User: The target is Recombinase A from an Acidimicrobiia bacterium, possibly a single domain of it.

Target sequence: MTASILKAAPDGPAPADVAALPVHPGRVIGLEGPTGSGLTRIGLSMLSAASASRQVVVDVRGWLCPLAAWEVGIDPDHLTVVRCDDAHQWSRVLAVLLDGVKAIYAEVPRGVGEGLLRRLGAKARARNATVILNPLAGRVPSGMAFLRVRAVRVEWAGAQEGHGSLGGRTLVVELSGKGAAGRYQVVEVEDDGARPVRVVSRLVTPQIGRSVG

Starting nanobody, numbered sequentially like the target: QVQLVESGGSLVQPGGSLRLSCAASGRSISDFDVGWFRQAPGKEREFVAAIQSSGGSANYADSAKGRFTLSRDNTKNTVYLQMNSLKPDDTAVYYCAAAGLEQYGGVQIYKPYWGQGTQVTVSS

Modelled complex:
């Protein structure tokens, strides 16, 4: 029943956007960073880009509201928000969703072991589903995440420069993993509260090749 | 269950104003996150504005910022969308949506409830 409700139309990746954070089908994206660092906005923006027609949010903390997904352009009829705070129930919910859904943003509750996450990641790959994970404790295991997005800081702007934009902010994040071309990247992401977050600058961190001068 | 009824849509000239109402019955509107969406002919439905059940500040789409104001009146069980400086591009059917929790097989699922829509036409 639940899986059939989530299969309304052919599901495919959303059109590419050069200002969007990278999203790859069949891959796990790991988010990390402190509370209040914009990770939910980042995750929902990536969810919107991962599918044009069906998106699922797994809410563990019980305080994520559908409004956050609406703001990044996810239509209420394409969105399912599942509230689930128990680790055993969470794992069963995720496994069932992966049978029919190609785009999932999920908070990960405490008590979900690394082995379970790796098995869910393997299922996501087998089903060609994009899974964006936001662990409430720790981080996604190293070998599991194709792309890792680490929130570094939030910079508020607009009060001095623009009228009417009290809540505008720039999120500074680090990208790493194969989904970041195998390099660490520091990107600035604009979050104005009204649309999916947008990359506004990129700085690629040099590796061993930096000269000593 | 909650039923939503939109009202206030009409024909106005560019630069005019309208106030849309979304009246709820069956449950308190304060239990829901409430949003306004619009759909112009031949276009996909798009987000306009929303307010959290917690009573926080409203969020607006870029097209609405500075011109539209969303407010909640819990004593009338109603959410209002005040639309000023209307433009022809604002022509659409406006829908009120509310998201509430439903118990489903041991988990809770947020499901949208929709009104029937109210037509706004901005024409010179």
């Amino acid at each position: 029943m639940t899986a059939s409700i989530l299969k309304a139309a052919p599901d495919g990746p959303a059109p590419a956007d050069v200002a969007a954070l990278p999203v790859h089908p069949g891959r796990v994206i790991g988010l990390e960073g402190p509370t209040g660092s914009g990770l939910t906005r980042i995750g929902l923006s990536m969810l919107s880009a991962a599918s044009a027609s069906r998106q699922v949010v797994v809410d563990v903390r019980g305080w994520l509201c559908p409004l956050a997904a609406w703001e990044v352009g996810i239509d209420p009829d394409h969105l399912t928000v599942v509230r689930c705070d128990d680790a055993h129930q969470w794992s069963r919910v995720l496994a069932v969703l992966l049978d029919g859904v190609k785009a999932i943003y999920a908070e990960v509750p405490r008590g979900v072991g690394e082995g379970l996450l790796r098995r869910l990641g393997a299922k996501a790959r087998a089903r060609n589903a994009t899974v964006i994970l936001n662990p409430l404790a720790g981080r996604v295991p190293s070998g599991m995440a194709f792309l890792r997005v680490r929130a570094v800081r939030v910079e508020w702007a607009g009060a001095q420069e623009g009228h009417g934009s009290l809540g505008g902010r720039t999120l500074v994040v680090e990208l790493s993993g194969k989904g970041a071309a195998g390099r660490y990247q520091v990107v600035e992401v604009e979050d104005d509260g009204a649309r999916p977050v947008r990359v506004v600058s990129r700085l690629v961190t040099p590796q061993i090749g930096r000269s000593v001068g | 269950q909650v039923q939503l009824v939109e009202s206030g849509g009409s024909l106005v000239q560019p630069g005019g104003s309208l106030r849309l109402s979304c009246a709820a019955s069956g449950r308190s509107i304060s239990d829901f996150d409430v949003g306004w969406f619009r759909q112009a002919p031949g276009k996909e439905r798009e987000f306009v504005a929303a307010i959290q059940s917690s009573g926080g500040s409203a969020n607006y789409a870029d097209s609405a910022k500075g011109r539209f104001t969303l407010s909640r009146d819990n004593t009338k069980n109603t959410v209002y969308l005040q639309m000023n400086s209307l433009k022809p591009d604002d022509t659409a059917v406006y829908y009120c949506a509310a998201a509430g929790l439903e118990q489903y097989g041991g988990v809770q699922i947020y499901k949208p409830y929709w009104g029937q829509g109210t037509q706004v036409t901005v024409s010179s």

All structures and binding outcomes here come from computation, not from experiment.

The first step combines Val34Ala, Asn59Leu and Tyr110Trp in the binder. Val34 in CDR1 grazes the target's Trp70, and Asn59 in CDR2 hydrogen-bonds to its Glu71. Tyr110 in CDR3 rests on target Pro66 and Val81, with a backbone hydrogen bond to the latter. What happens?

Expert: Predicted binding is much weaker, so the starting design remains the current lead. Ala34 still grazes Trp70, Leu59 trades the hydrogen bond for packing on target Leu67 and Glu71, and Trp110 additionally reaches target Trp70, Pro76 and Leu79. The lost bond or crowding by the larger ring could be responsible, but the three mutations cannot be separated.

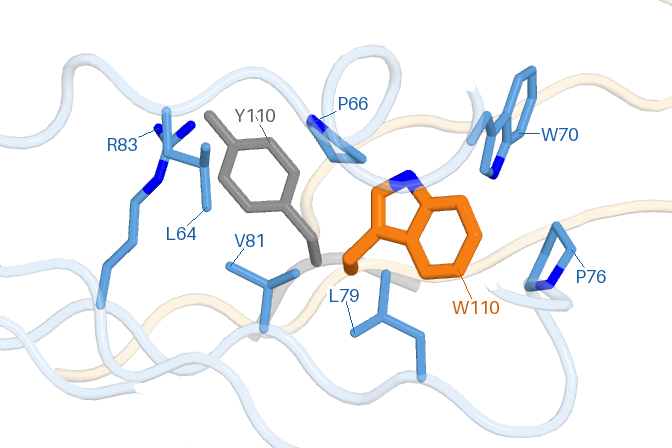
Tyr110Trp near target Pro66, Trp70, Pro76, Leu79 and Val81, with the old side chain gray, the new one orange and target residues blue. These views use one predicted model apiece and draw its polar contacts as dashes; some don't hold up in repeat predictions, and the text doesn't count them.

User: What about Ile51Val? This CDR2 residue only brushes the target's Leu67.

Expert: It gives weaker predicted binding. Valine brushes Leu67 just as isoleucine does, so the contacts do not explain the loss.

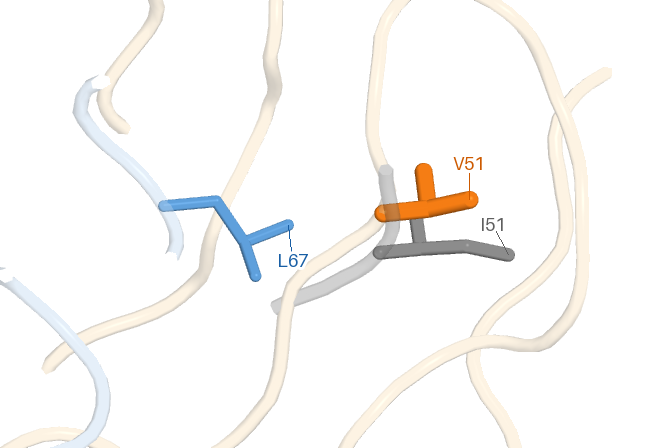
Ile51Val beside target Leu67.

User: Next come Leu101Phe, Gly106Ala and Tyr110Lys, all in CDR3. Leu101 leans on the target's Arg83, Gly106 skims its Gln89, and Tyr110 lies on its Pro66 and Val81.

Expert: Together they weaken predicted binding. Phe101 adds target Val81, while Ala106 stays marginal. Lys110 keeps the backbone bond to Val81 but no longer packs against it. Binder Asp33 picks up target Pro66, and binder Gln108 gains a hydrogen bond to Arg83. A charged lysine may suit this nonpolar patch poorly, though this step cannot single it out.

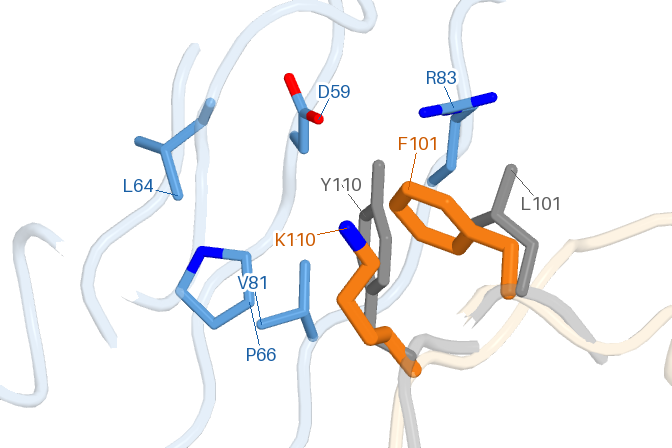
Tyr110Lys and Leu101Phe around target Pro66, Val81 and Arg83.

User: Ala99 in CDR3 sits against the target's Pro66 and Trp70. How does Ala99Glu fare?

Expert: Predicted binding becomes far weaker. The model finds no reliable placement for this binder, so there are no new contacts to trust. Pressing a larger, charged side chain against two nonpolar rings is probably costly.

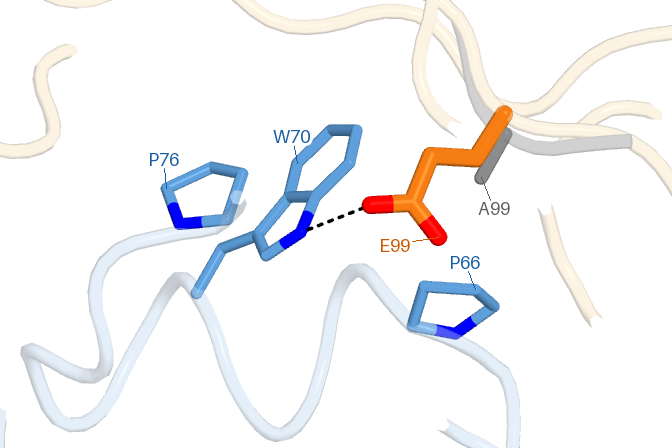
Ala99Glu with target Pro66, Trp70 and Pro76.

User: And Gln52Leu in CDR2, where the glutamine touches the target's Cys65?

Expert: Binding is predicted to be weaker. Leucine keeps Cys65 and adds target Leu67, which binder Phe47 now meets too. However, the salt bridge from binder Asp62 to target Arg195 disappears, and that may outweigh the extra hydrophobic contact.

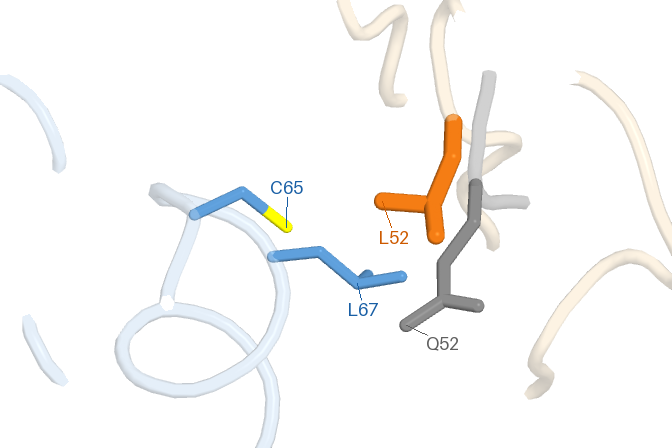
Gln52Leu next to target Cys65 and Leu67.

User: What does Leu101Phe do alone? The binder's leucine rests on target Arg83.

Expert: Predicted binding is stronger, and this design becomes the current lead. Phenylalanine spans target Pro66, Val81 and Arg83, although binder Ala99 lets go of Pro66. The broad ring likely covers this surface better than leucine can. That also suggests the earlier loss with Phe101 came from one or both of its companion mutations.

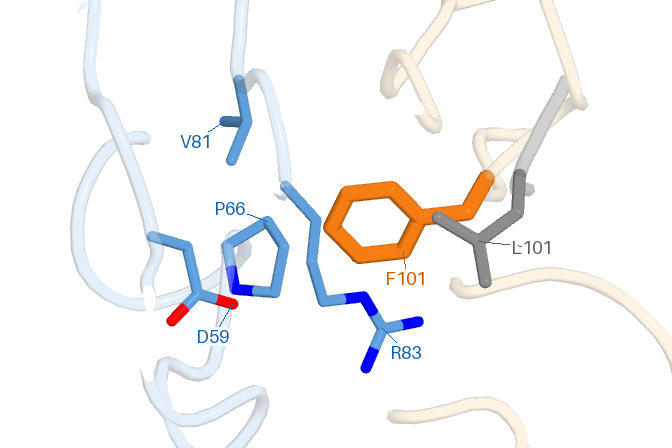
Leu101Phe among target Pro66, Val81 and Arg83.

User: On that background, take Gly106Asn in CDR3. The glycine's backbone now hydrogen-bonds to the target's Gln89.

Expert: The result is stronger predicted binding, so Asn106 joins Phe101 in the current lead. The asparagine itself loses that bond and hardly meets Gln89. Elsewhere, binder Tyr110 gains hydrogen bonds to target Trp70 and the backbone of target Pro76, and binder Ala99 regains Pro66. Some packing is lost, from binder Ala50 and Tyr110 on Trp70 and from binder Gln108 on target Arg83. The benefit may be indirect, through a resettling of the loop.

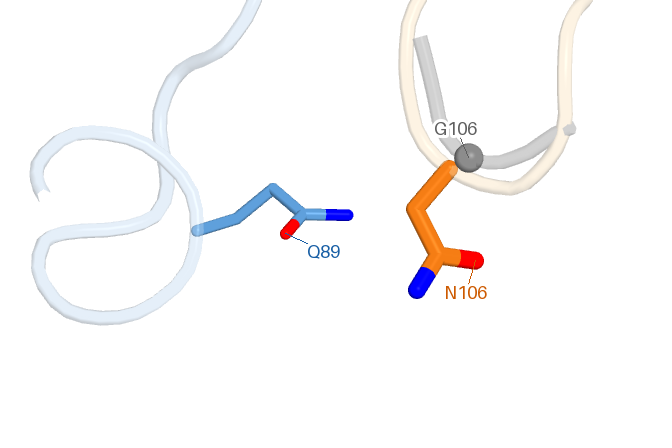
Gly106Asn near target Gln89.

User: Now consider Asn59Pro, Val107Ile and Tyr110Ser together. Binder Asn59 hydrogen-bonds to target Glu71, and Val107 in CDR3 contacts target Val82 and Cys84. Tyr110 lies across target Pro66, Pro76, Leu79, Thr80 and Val81, with hydrogen bonds to Trp70 and the backbones of Pro76 and Val81.

Expert: Predicted binding is stronger, and all three mutations enter the current lead. Pro59 gives up the hydrogen bond and packs on target Leu67 and Glu71. Ile107 reaches target Cys84, Gln89 and Val93. Ser110 keeps the backbone pairing with Val81 and adds a side-chain hydrogen bond to that residue's backbone.

Binder Asp33 and Ala50 also settle onto Trp70, and binder Asp62 is no longer close to the like-charged target Asp192. Removing the bulky tyrosine may let the surfaces fit more closely, but no single mutation can take the credit.

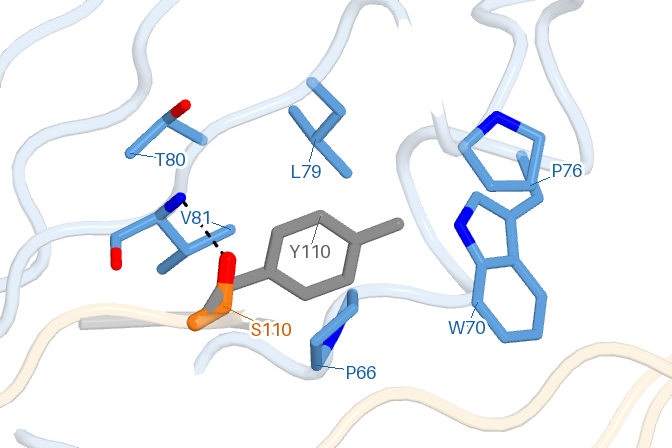
Tyr110Ser with target Pro66, Trp70, Pro76, Leu79, Thr80 and Val81.

User: What follows from Ile51Lys? The binder's isoleucine still makes only glancing contact with target Leu67.

Expert: Predicted binding comes out weaker. Lysine is just as peripheral, but binder Asp33 shifts toward target Cys65, losing its hydrogen bond to the Leu67 backbone and its contact with Trp70. Binder Phe47 also leaves target Ala194. Since valine loses ground here as well, isoleucine may help support the binder's own loops.

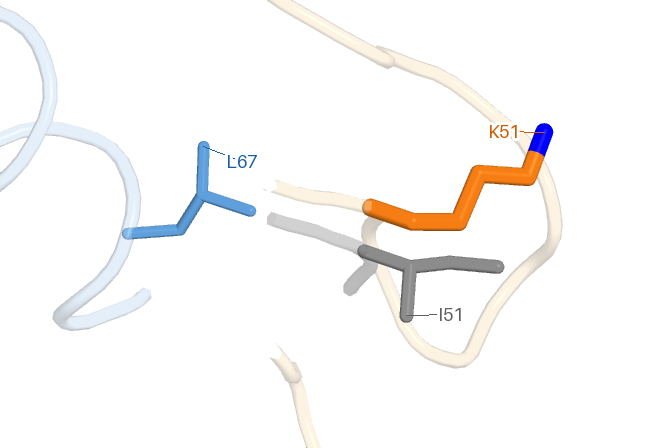
Ile51Lys beside target Leu67.

User: Asp33 in CDR1 bonds to the backbone of the target's Leu67 and nestles against Leu67 and Trp70. What is the effect of Asp33Gly?

Expert: The prediction is for weaker binding. Glycine scarcely reaches Leu67. Binder Ala50 loses Trp70, and binder Gln52 loses target Cys65 and Leu67. Binder Ala97 gains Trp70, but binder Asp62 again approaches target Asp192. The aspartate side chain probably anchors this part of the interface.

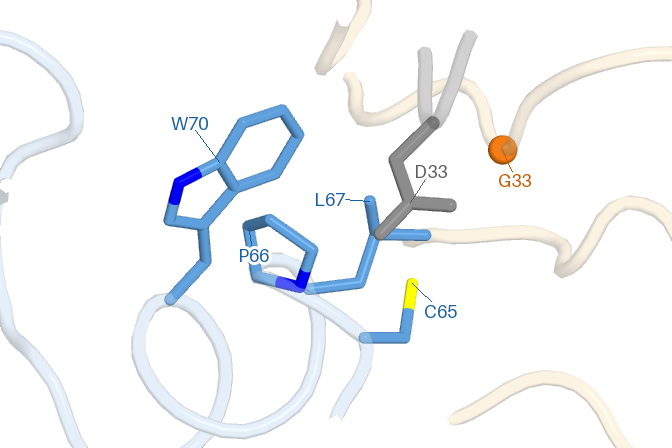
Asp33Gly with target Cys65, Pro66, Leu67 and Trp70.

User: Another step combines Asp33Ser, Ile109Glu and Pro112Gly. Binder Asp33 holds target Leu67 and Trp70. In CDR3, Ile109 skims target Thr80, Val81 and Val82, while Pro112 sits on target Pro76.

Expert: Predicted binding is much weaker. Ser33 touches Leu67 without the hydrogen bond, and Gly112 makes no lasting contact. Glu109 hydrogen-bonds to target Ser4 and meets target Ile5 and Thr80. Binder Phe47 loses target Ala194, and binder Asp62 nears target Asp192. Losing an anchor and loosening CDR3 plausibly both hurt, though each mutation's share is unknown.

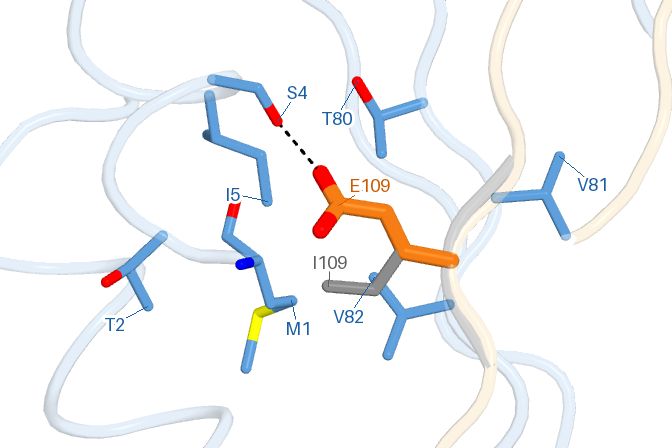
Ile109Glu near target Ser4, Ile5, Thr80, Val81 and Val82.

User: How about Ala99Tyr? The binder's alanine is tucked against target Pro66 and Trp70.

Expert: This yields weaker predicted binding. Tyrosine keeps both partners, adds target Pro76 and Leu79, and hydrogen-bonds to the Leu79 backbone. Yet binder Asp33 loses its bond to Leu67 and its contact with Trp70, binder Phe47 leaves Ala194, and binder Asp62 moves toward Asp192. Taken with the glutamate result, this suggests that a large residue here displaces its neighbors.

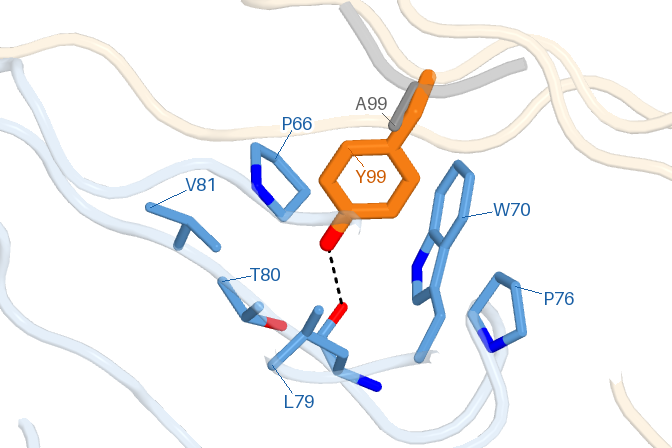
Ala99Tyr among target Pro66, Trp70, Pro76 and Leu79.

User: Suppose the binder takes Phe101Leu, where the ring covers target Pro66, Val81 and Arg83.

Expert: Predicted binding is weaker than for the current lead. Leucine retains Val81 and Arg83 but misses Pro66, while binder Asp33 gains target Cys65. This agrees with the earlier swap in the other direction and points to the ring's reach as its advantage.

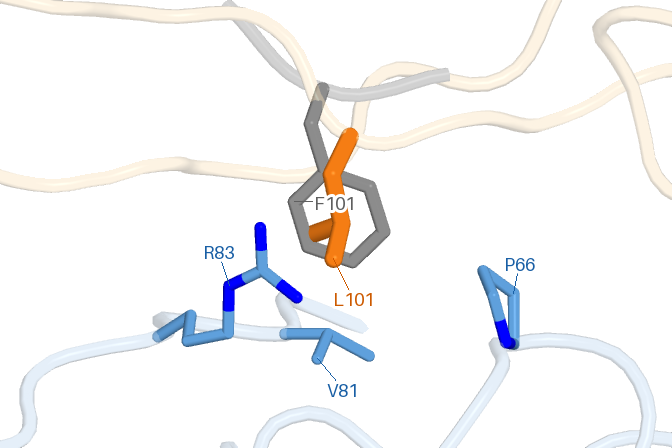
Phe101Leu with target Pro66, Val81 and Arg83.

User: Gly35 in CDR1 lies just within reach of the target's Trp70. What does Gly35Val do?

Expert: It makes predicted binding far weaker. Valine does pack on Trp70, but binder Asp33 loses that residue and its bond to target Leu67. Binder Phe47 again leaves Ala194, and binder Asp62 nears Asp192. Glycine probably leaves room that the tryptophan needs.

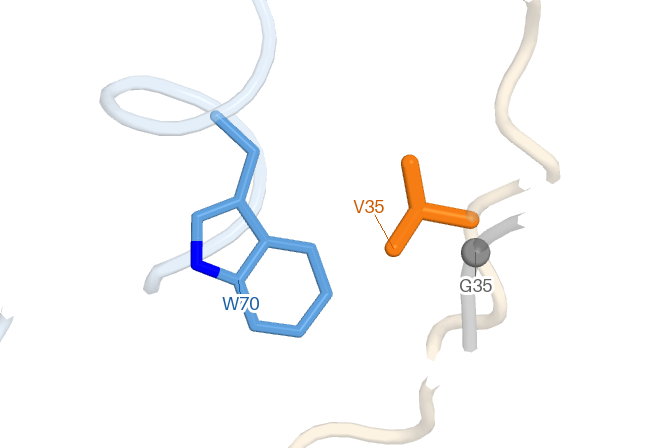
Gly35Val against target Trp70.

User: And Phe101Ile, replacing the binder's ring on target Pro66, Val81 and Arg83?

Expert: Predicted binding is much weaker. Isoleucine only grazes Arg83, and binder Ile107 loses target Cys84. Being hydrophobic is apparently not enough: isoleucine branches close to the backbone and seems to reach this surface less well than even leucine.

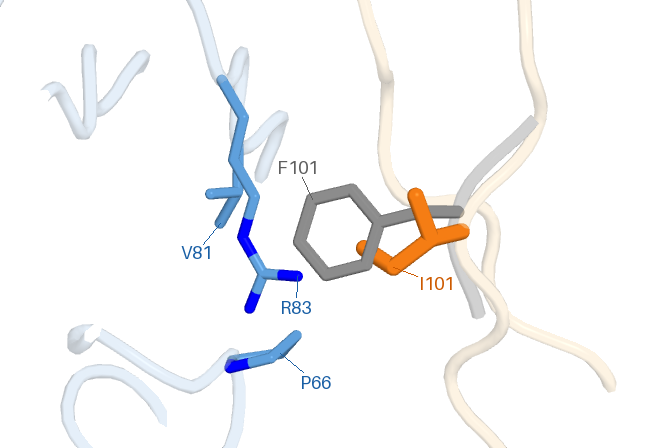
Phe101Ile near target Pro66, Val81 and Arg83.

User: What about Gln108Trp? This CDR3 residue forms a backbone-to-backbone hydrogen bond with the target's Arg83.

Expert: Predicted binding is essentially unchanged, and the current lead keeps its glutamine. Tryptophan preserves the bond and adds no contact, as might be expected where the main chain does the work.

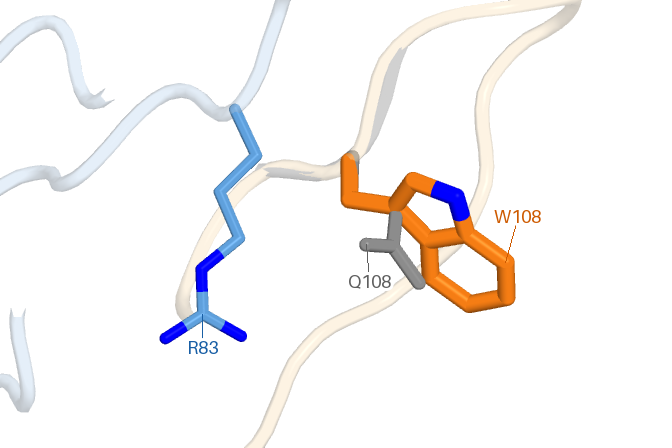
Gln108Trp beside target Arg83.

User: Which design is best overall, and what does this target want from a binder?

Expert: The best carries Asn59Pro, Leu101Phe, Gly106Asn, Val107Ile and Tyr110Ser. Its predicted binding is far stronger than the starting design's, and its interface is modelled with confidence.

Final sequence: QVQLVESGGSLVQPGGSLRLSCAASGRSISDFDVGWFRQAPGKEREFVAAIQSSGGSAPYADSAKGRFTLSRDNTKNTVYLQMNSLKPDDTAVYYCAAAGFEQYGNIQISKPYWGQGTQVTVSS

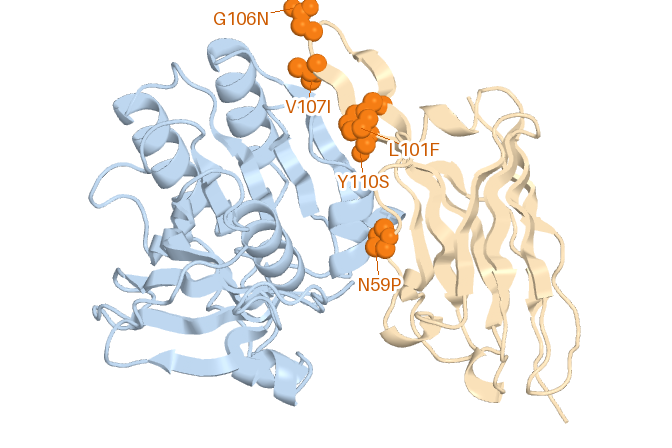
The whole final complex, with the target pale blue, the binder pale orange and side chains that differ from the start as orange spheres.

The predictions favor a close fit around the target's Pro66, Leu67 and Trp70. The binder supplies small residues at Gly35, Ala50 and Ala99, aromatic framework walls at Phe37 and Phe47, and a hydrogen bond from Asp33 to the Leu67 backbone. Keeping binder Ile51 and Gln52 is also favored.

Along the target strand containing Val81 and Arg83, they favor backbone pairing through binder positions 108 and 110, with an aromatic ring at 101. Asn106 seems to help indirectly, while Pro59, Ile107 and Ser110 are supported only as a set.

Several other contacts persist from the start, although most are not tested directly. Binder Pro112 and Trp114 cover target Pro76, binder Arg45 pairs with target Asp75 and Asp77, and binder Asp62 pairs with target Arg195.

The predictions disfavor bulk at binder positions 35 and 99, a negative charge at 99, leucine or isoleucine at 101, and removal of the Asp33 side chain. Extra contacts at one position tend not to pay when established ones are lost elsewhere.